A leucine, on a strand that emerges from a short polar loop, sits at the heart of this site. It belongs to a putative restriction endonuclease domain-containing protein from Cyanobacteriota, and the binder is a nanobody of 112 residues. The structures and binding effects described here are all calculated, with none measured in the laboratory.

Target sequence: MIIEILSPKTAATDRGLKKQLYQDVFRTPDYFWFDPNSLEFKGFHLVDGEYEELPPNQQGWLWSKQLGLYLGIYESKLRFFSAEGQLIPIPQEVAEQEQQQRVQAEQQLTEMESLLSQYRERFGELPE

Starting nanobody: EVQLVESGGGLVQAGGSLRLSCVASGIDVRFSNLAWYRQPPGNERDWVATIVGGDINYADSVKGRFTVSRDNAKNTLYLQMNSLEPEDTATYYCWDNYNNIWGQGTLVTVSS

Folding the sequences together gives this model.
């Protein structure tokens, strides 16, 4: 599977000659291109030696049979979605989610420590 | 069948404003990848702006002067053009990326 990122210098080649090379020489099953400025997005699947353009679903997403994932535009970027329609997080997003979970756990611990301190002030040491 | 029809072009003096409309049929503008392009006289089509979902991207040459919006009830895409310059003179086209359909275009002429 190939995803070409278009630029003013390469766009004509990516749409023309490169597409033909991937179809005829490399036999790449799935070929996509994406322009990060204009958000132009196209995909092709190889059928009997010729690329056929992939139709979008209702969300504008294109199915990659090779990956078993959707490709679509989210927040002006090309992203992957599961077959169930869930955005696949990038590693930075996974790390941010883990950090938020750690912060929440620390806040809960602080609250519990405060409650225990209030208990000690009213009732003395905790029962054994 | 998908069709796009532009309107609202005309003659305007530099510093003026125009609003272009692109009425769509056969698609739902809420779920489409729609763009404005322009073709200056004697030149190639240049990308102006794109709207897809909740995302809007503008070409650097129009940022801060042009605004894209949608009217979902009328299934219409708008281009609000402010602070127009003679360099903005072009035929403006609406394009549906997913279906590769162009409108007929509407001419905007900006005089000095």
């Amino acid at each position: 599977m190939i995803i070409e990122i278009l630029s003013p210098k390469t766009a004509a080649t990516d749409r023309g000659l490169k597409k033909q090379l991937y179809q005829d020489v490399f036999r790449t099953p799935d070929y996509f291109w994406f322009d990060p400025n204009s958000l132009e997005f196209k995909g092709f699947h190889l059928v009997d030696g010729e690329y056929e353009e992939l139709p979008p679903n209702q969300q504008g997403w294109l199915w990659s049979k090779q990956l078993g994932l959707y490709l679509g535009i989210y927040e002006s970027k090309l992203r992957f979605f599961s077959a169930e329609g869930q955005l696949i997080p990038i590693p930075q997003e996974v790390a941010e989610q883990e950090q938020q979970q750690r912060v929440q756990a620390e806040q809960q611990l602080t609250e519990m420590e405060s409650l225990l301190s209030q208990y000690r002030e009213r009732f003395g040491e905790l029962p054994e | 069948e998908v069709q796009l029809v532009e309107s609202g072009g005309g003659l305007v003096q530099a510093g003026g404003s125009l609003r272009l409309s692109c009425v769509a049929s056969g698609i739902d503008v809420r779920f489409s990848n729609l763009a404005w392009y322009r073709q200056p006289p004697g030149n190639e089509r240049d990308w102006v702006a794109t709207i897809v979902g909740g995302d809007i991207n503008y070409a650097d040459s129009v940022k801060g002067r042009f605004t894209v919006s949608r009217d979902n009830a009328k299934n219409t895409l708008y281009l609000q053009m402010n602070s127009l310059e003679p360099e903005d003179t072009a035929t403006y086209y609406c394009w549906d990326n997913y279906n590769n359909i162009w409108g007929q275009g509407t001419l905007v002429t900006v005089s000095s």

Residues are numbered sequentially along each chain, without an antibody numbering scheme. The leucine is the target's Leu39, and at the start the binder's Thr50, Val52 and Asn57, all in CDR2, gather around it. The binder's framework Trp47 lies against the target's Asn37 and Ser38, while CDR3 reaches the target's Glu40 to Lys42, Pro56 and Gly60. Each candidate is made from the baseline, the best design so far, and compared with it. Substitutions always refer to the binder.

What does Phe31→Trp + Asp55→Tyr + Tyr98→Phe do?

Prediction: Binding is essentially unchanged, and the baseline stays. In CDR1, Trp31 rests against the target's Gln58, which Phe31 only grazed. In CDR2, Tyr55 lies along the target's Tyr74 and Glu75 but gives up the aspartate's hydrogen bonds to the Glu75 and Ser76 backbone. In CDR3, Phe98 trades a hydrogen bond to the target's Gly60 for contact with Phe41 and Leu62. Gains and losses may cancel.

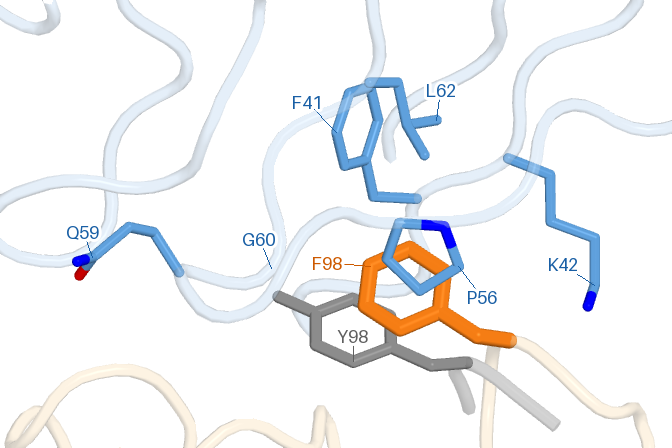
Binder Tyr98→Phe near target Phe41, Pro56, Gly60 and Leu62, with the old side chain gray, the new one orange and target residues blue. Here and below, any dashes link polar atoms that lie close in one sampled model; the discussion ignores those that don't recur across predictions.

How does Phe31→Pro + Thr50→Val + Tyr98→Thr fare?

Prediction: It impairs binding severely, leaving no reliable model of the complex. Proline constrains CDR1, valine cannot make Thr50's hydrogen bond to the target's Ser38 backbone, and threonine is much smaller than the ring that covered the target's Pro56. Any of these could contribute.

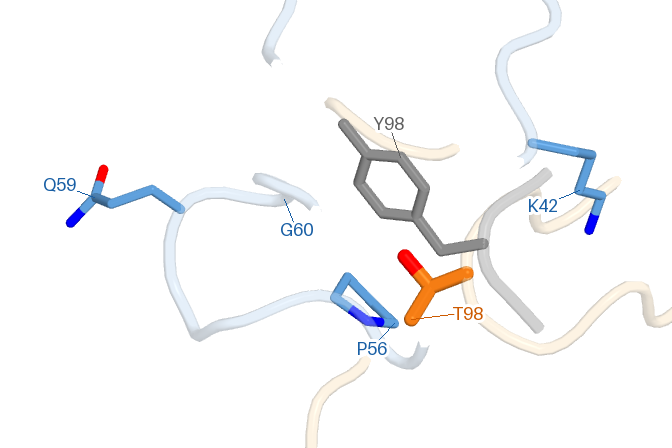
Binder Tyr98→Thr, overlaid on the baseline pose, near target Pro56 and Gly60.

What about Thr50→Val alone?

Prediction: This substitution is enough to impair binding greatly, and the nanobody's placement becomes uncertain. Thr50 nestles against the target's Ser38 and Leu39 while bonding to the Ser38 backbone. Valine has nearly the same shape with a methyl in place of the hydroxyl, so the missing hydrogen bond is the likely cause.

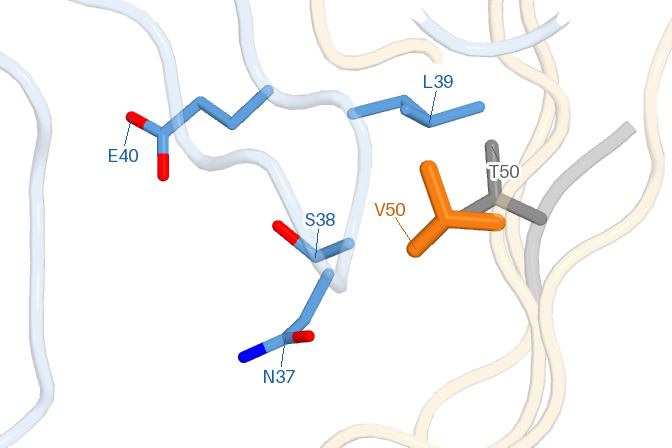
Binder Thr50→Val, overlaid on the baseline pose, beside target Ser38 and Leu39.

What follows from Val52→Met?

Prediction: Binding is heavily impaired, and no dependable pose emerges. Val52 sits against the target's Leu39 and Ile73. Methionine is also nonpolar, but it is longer and more flexible, which suggests that this spot needs a compact side chain.

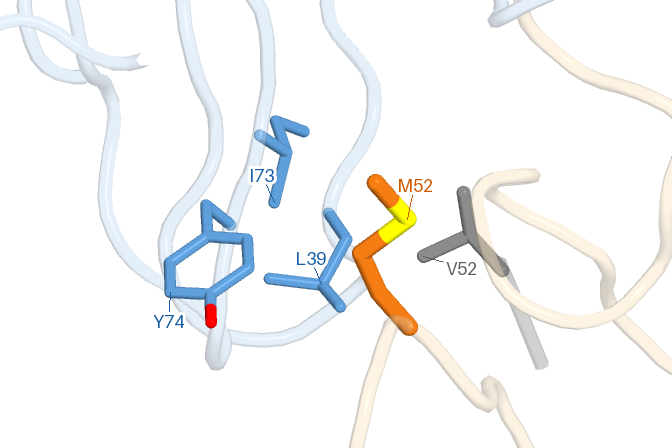
Binder Val52→Met beside target Leu39 and Ile73.

How does the complex respond to Asn97→Lys?

Prediction: The substitution sharply impairs binding, and the arrangement cannot be modelled with confidence. Asn97, in CDR3, hydrogen-bonds to the backbone of the target's Phe41, and its own backbone bonds to Lys42. Lysine probably cannot reproduce the short amide's geometry, and it brings positive charge close to that target lysine.

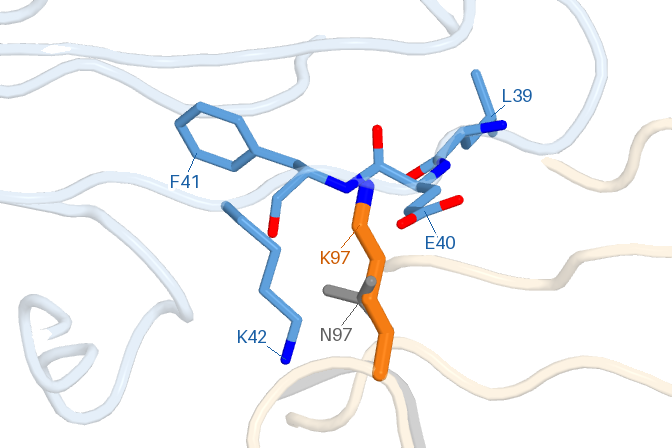
Binder Asn97→Lys, overlaid on the baseline pose, near target Phe41 and Lys42.

What is the effect of Tyr98→Lys?

Prediction: Binding suffers badly, with no trustworthy pose. Tyr98 lies over the target's Pro56 and Gly60 and bonds to the Gly60 backbone. Aromatic rings stack well against proline, and a flexible, charged chain is presumably a poor replacement for that flat face.

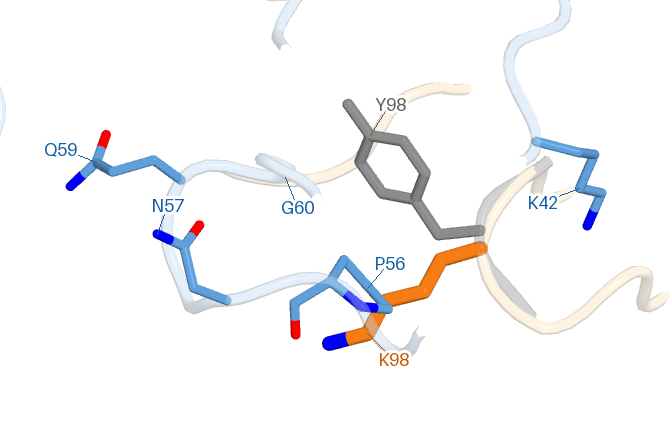
Binder Tyr98→Lys, overlaid on the baseline pose, near target Lys42, Pro56 and Gly60.

And Tyr98→Met?

Prediction: This too impairs binding by a wide margin and leaves the docking unresolved. Methionine carries no charge, so charge alone is unlikely to explain the lysine result. Both remove the ring from the target's Pro56 and Gly60, pointing to a need for aromatic shape.

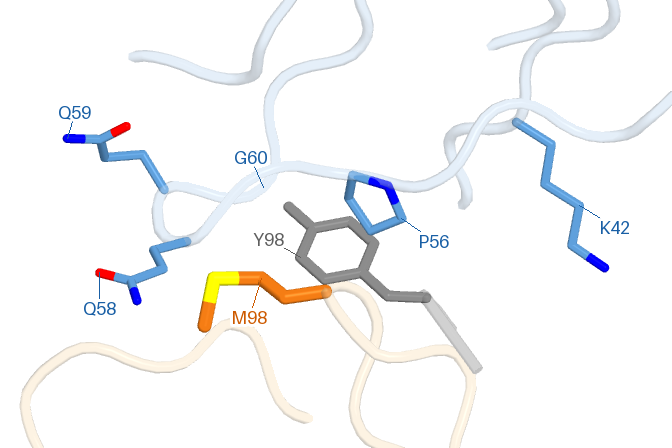
Binder Tyr98→Met near target Pro56 and Gly60.

Where does Trp95→Pro + Asn97→Asp + Tyr98→Ile lead?

Prediction: It greatly impairs binding, and no convincing complex forms. Proline removes the indole that leaned on the target's Glu40, aspartate cannot donate a side-chain hydrogen bond to the Phe41 backbone, and isoleucine lacks a ring. Their separate costs in CDR3 are unknown.

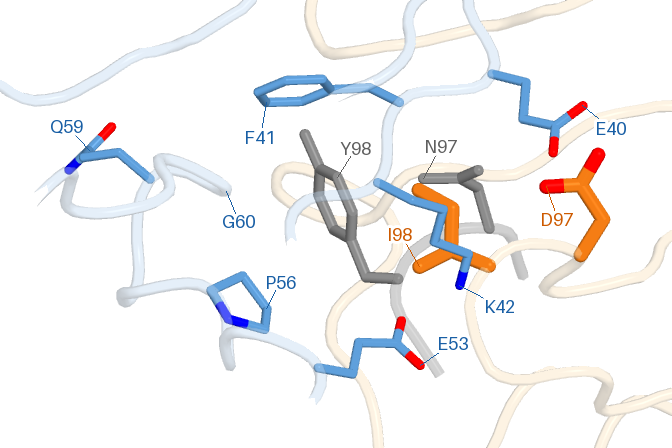
Binder Asn97→Asp and Tyr98→Ile, overlaid on the baseline pose, near target Glu40, Phe41, Lys42 and Pro56.

What happens with Phe31→Leu + Asn97→Arg + Tyr98→His?

Prediction: Binding is strongly impaired, and the pose is in doubt. Phe31 had little contact to lose, so suspicion falls on CDR3. Arginine puts a long, positive chain near the target's Lys42, and histidine offers Pro56 a smaller, more polar ring. Neither is tested alone.

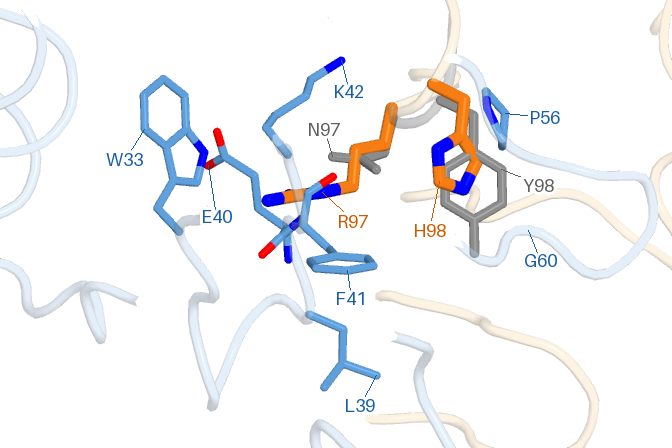
Binder Asn97→Arg and Tyr98→His, overlaid on the baseline pose, near target Phe41, Lys42 and Pro56.

How does Asn57→Met + Asn100→Asp compare?

Prediction: The pair impairs binding, though less drastically, and the model gives no secure placement. The binder's Asn57 bridges the target's Asn37 backbone and Ser76 with hydrogen bonds while touching Leu39, a polar role that methionine is ill suited to fill. Asn100, in CDR3, only brushed the target's Lys42, so position 57 is the likelier cause.

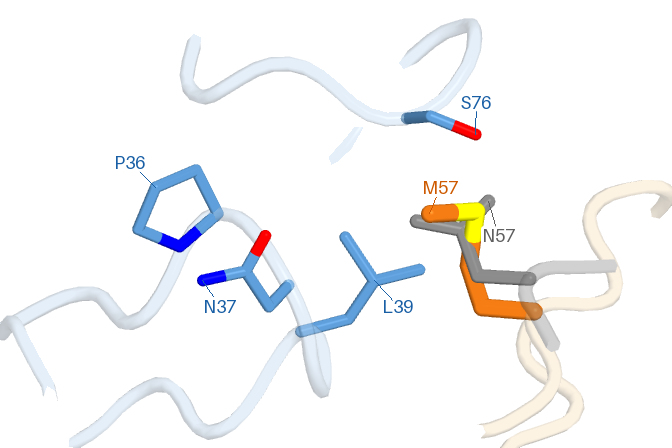
Binder Asn57→Met among target Pro36, Asn37, Leu39 and Ser76.

What comes of Asn33→Leu + Asp55→Gly?

Prediction: Binding improves, and this candidate becomes the baseline. In CDR1, Leu33 replaces a hydrogen bond to the target's Leu39 backbone with nonpolar contact against that residue, while the binder's Val52 loses its own contact with Leu39. Gly55 hardly meets the target, but neighbouring Gly54 now bonds, backbone to backbone, with the target's Glu75 and Ser76. Glycine's flexibility may let CDR2 settle closer, and it removes a negative charge near Glu75, though the credit belongs to the pair.

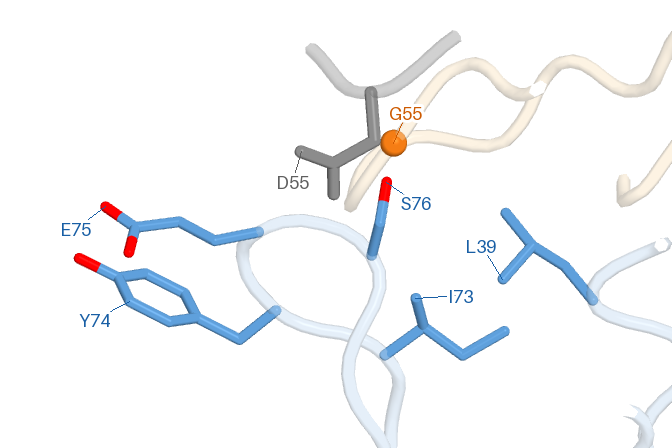
Binder Asp55→Gly near target Leu39, Glu75 and Ser76.

What does Phe31→Tyr + Gly55→Asp + Asn57→Leu bring?

Prediction: It impairs binding markedly, with no well-defined pose. Leucine cannot keep Asn57's hydrogen bonds to the target's Ser76 and the backbone of Pro36 and Asn37, and restoring Asp55 may disturb the CDR2 turn. Tyr31 only adds a hydroxyl to a ring now resting on the target's Gln58, but its effect cannot be separated here.

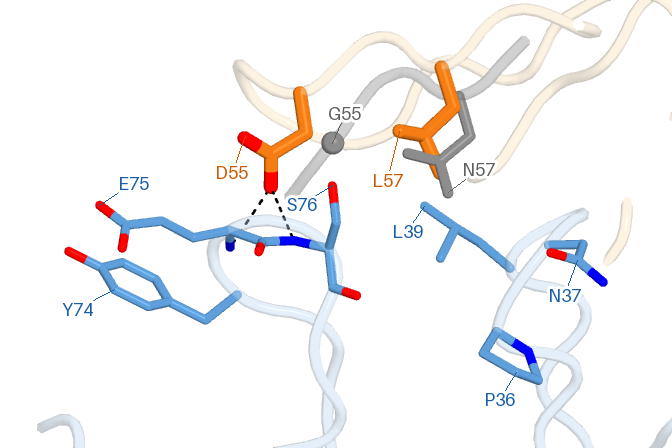
Binder Gly55→Asp and Asn57→Leu near target Pro36, Asn37, Glu75 and Ser76.

What does Val52→Thr do?

Prediction: It improves binding and is carried forward into the baseline. Threonine touches the target's Ile73 just as valine did, keeping a compact, branched shape while adding a hydroxyl. No new hydrogen bond to the target appears, so the contacts leave the gain unexplained.

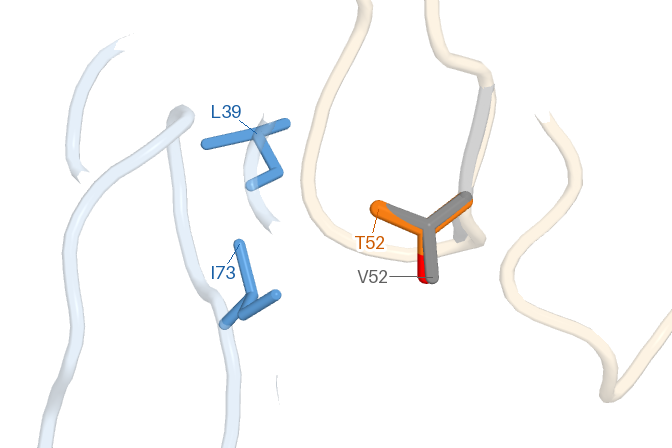
Binder Val52→Thr beside target Leu39 and Ile73.

How about Thr52→Val + Gly55→Asp + Asn57→Tyr?

Prediction: Binding is much impaired. Tyr57 lies against the target's Leu39 and Ser76 and bonds to the Ser76 backbone, but the links to Pro36 and Asn37 disappear. Neither Val52 nor Asp55 holds a lasting contact, the binder's Gly54 loses its backbone bonds, and Thr50 no longer nestles against the target's Ser38. The bulky ring may push CDR2 away, although the two reversions also undo parts of earlier gains.

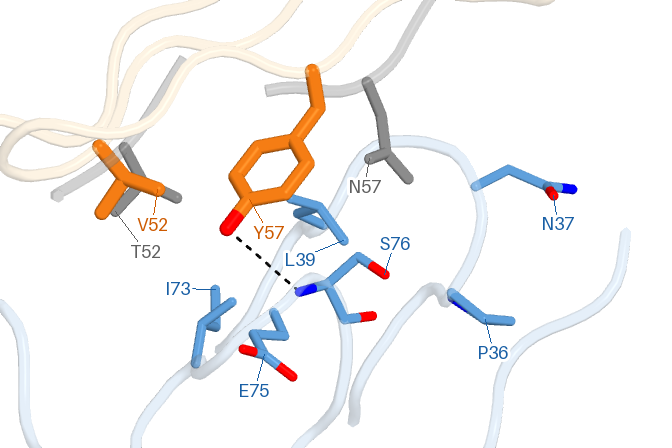
Binder Thr52→Val and Asn57→Tyr near target Asn37, Leu39, Ile73 and Ser76.

What results from Asp28→Thr + Phe31→Tyr + Tyr98→Phe?

Prediction: Together they improve binding, and all three enter the baseline. Position 28, in CDR1, has no persistent target contact before or after, and Tyr31 meets the target's Gln58 as Phe31 did. Phe98 gives up hydrogen bonds to the target's Lys42 and Gly60, keeps contact with Phe41 and Pro56, and adds Leu62. A fully nonpolar ring may suit that patch, but this candidate does not isolate it.

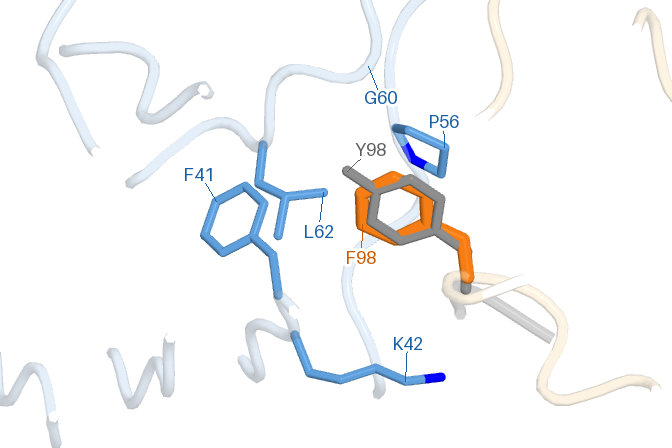
Binder Tyr98→Phe among target Phe41, Pro56 and Leu62.

What does the reversal Phe98→Tyr show?

Prediction: Restoring the hydroxyl impairs binding, so Phe98 stays. Tyr98 regains a bond from its backbone to the target's Lys42, but leaves Phe41 and Leu62 to lie along Glu53, Pro55 and Pro56. The binder's Thr52 also loses touch with the target's Ile73. Phenylalanine is preferred in this background, probably because it sits in the nonpolar patch with no hydroxyl to accommodate.

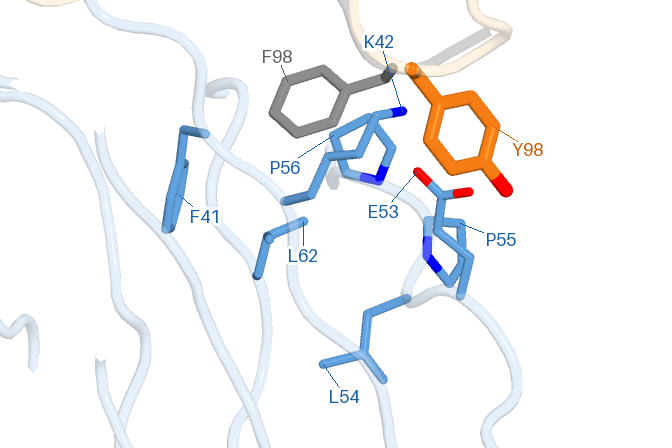
Binder Phe98→Tyr near target Phe41, Glu53, Pro55, Pro56 and Leu62.

How does Thr50→Val + Asn57→Val + Phe98→Leu perform?

Prediction: Binding is severely impaired, and the complex has no reliable geometry. The valines strip CDR2 of polar groups that reached the target's Pro36 to Ser38 backbone and Ser76, while leucine replaces the ring against Phe41, Pro56 and Leu62. Thr50→Val was very costly by itself earlier, so little can be inferred about the others.

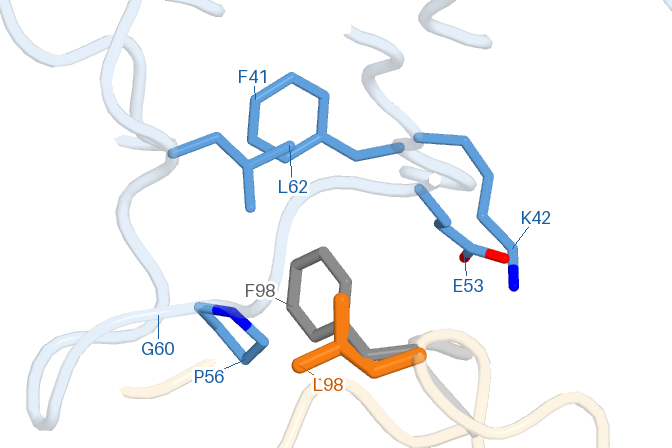
Binder Phe98→Leu, overlaid on the baseline pose, near target Phe41, Pro56 and Leu62.

What is the outcome of Leu33→Asn + Asn57→Gln + Phe98→Gly?

Prediction: The combination impairs binding greatly, and no firm pose is found. By now Leu33 only skims the target's Leu39, Phe41 and Ile73. Glutamine keeps Asn57's amide but may extend it too far for the same hydrogen bonds. Glycine removes the side chain at 98 altogether, which could be enough to explain the loss.

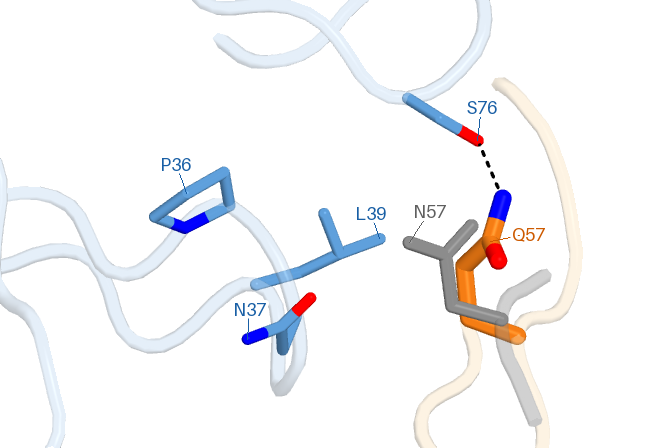
Binder Asn57→Gln among target Pro36, Asn37, Leu39 and Ser76.

The best design overall carries Asp28→Thr + Phe31→Tyr + Asn33→Leu + Val52→Thr + Asp55→Gly + Tyr98→Phe. It is predicted to bind far better than the starting nanobody, and its interface is modelled with confidence.

Final nanobody: EVQLVESGGGLVQAGGSLRLSCVASGITVRYSLLAWYRQPPGNERDWVATITGGGINYADSVKGRFTVSRDNAKNTLYLQMNSLEPEDTATYYCWDNFNNIWGQGTLVTVSS

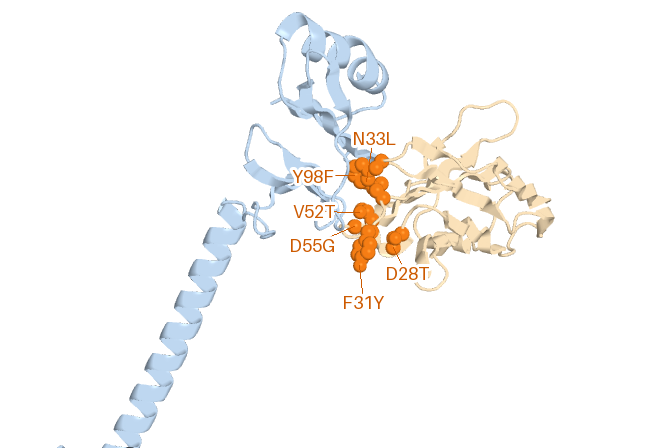
The final complex, with the target pale blue, the binder pale orange and side chains that differ from the start as orange spheres.

The predictions favor a binder that meets this target's exposed backbone with short polar side chains: Thr50 for the target's Ser38, Asn97 for its Phe41, and Asn57 for its Pro36 and Asn37, with a further bond to the Ser76 side chain. They favor a compact residue at 52, preferably threonine, against the target's Ile73, and an aromatic ring at 98, preferably phenylalanine, against its Phe41, Pro56 and Leu62. Leu33 and Gly55 are favored as a pair, with the binder's Gly54 bonding to the backbone of the target's Glu75 and Ser76. The binder's Trp47, Trp95 and Tyr31 supply broad surfaces for the target's Asn37 and Ser38, Glu40, and Gln58 respectively, though none is tested alone.

The clearest things to avoid, by the same predictions, are losing the hydroxyl at 50, a long side chain at 52, lysine at 97 and a flexible chain in place of the ring at 98. Replacing Asn57 also looks unwise, although that evidence comes only from combined substitutions.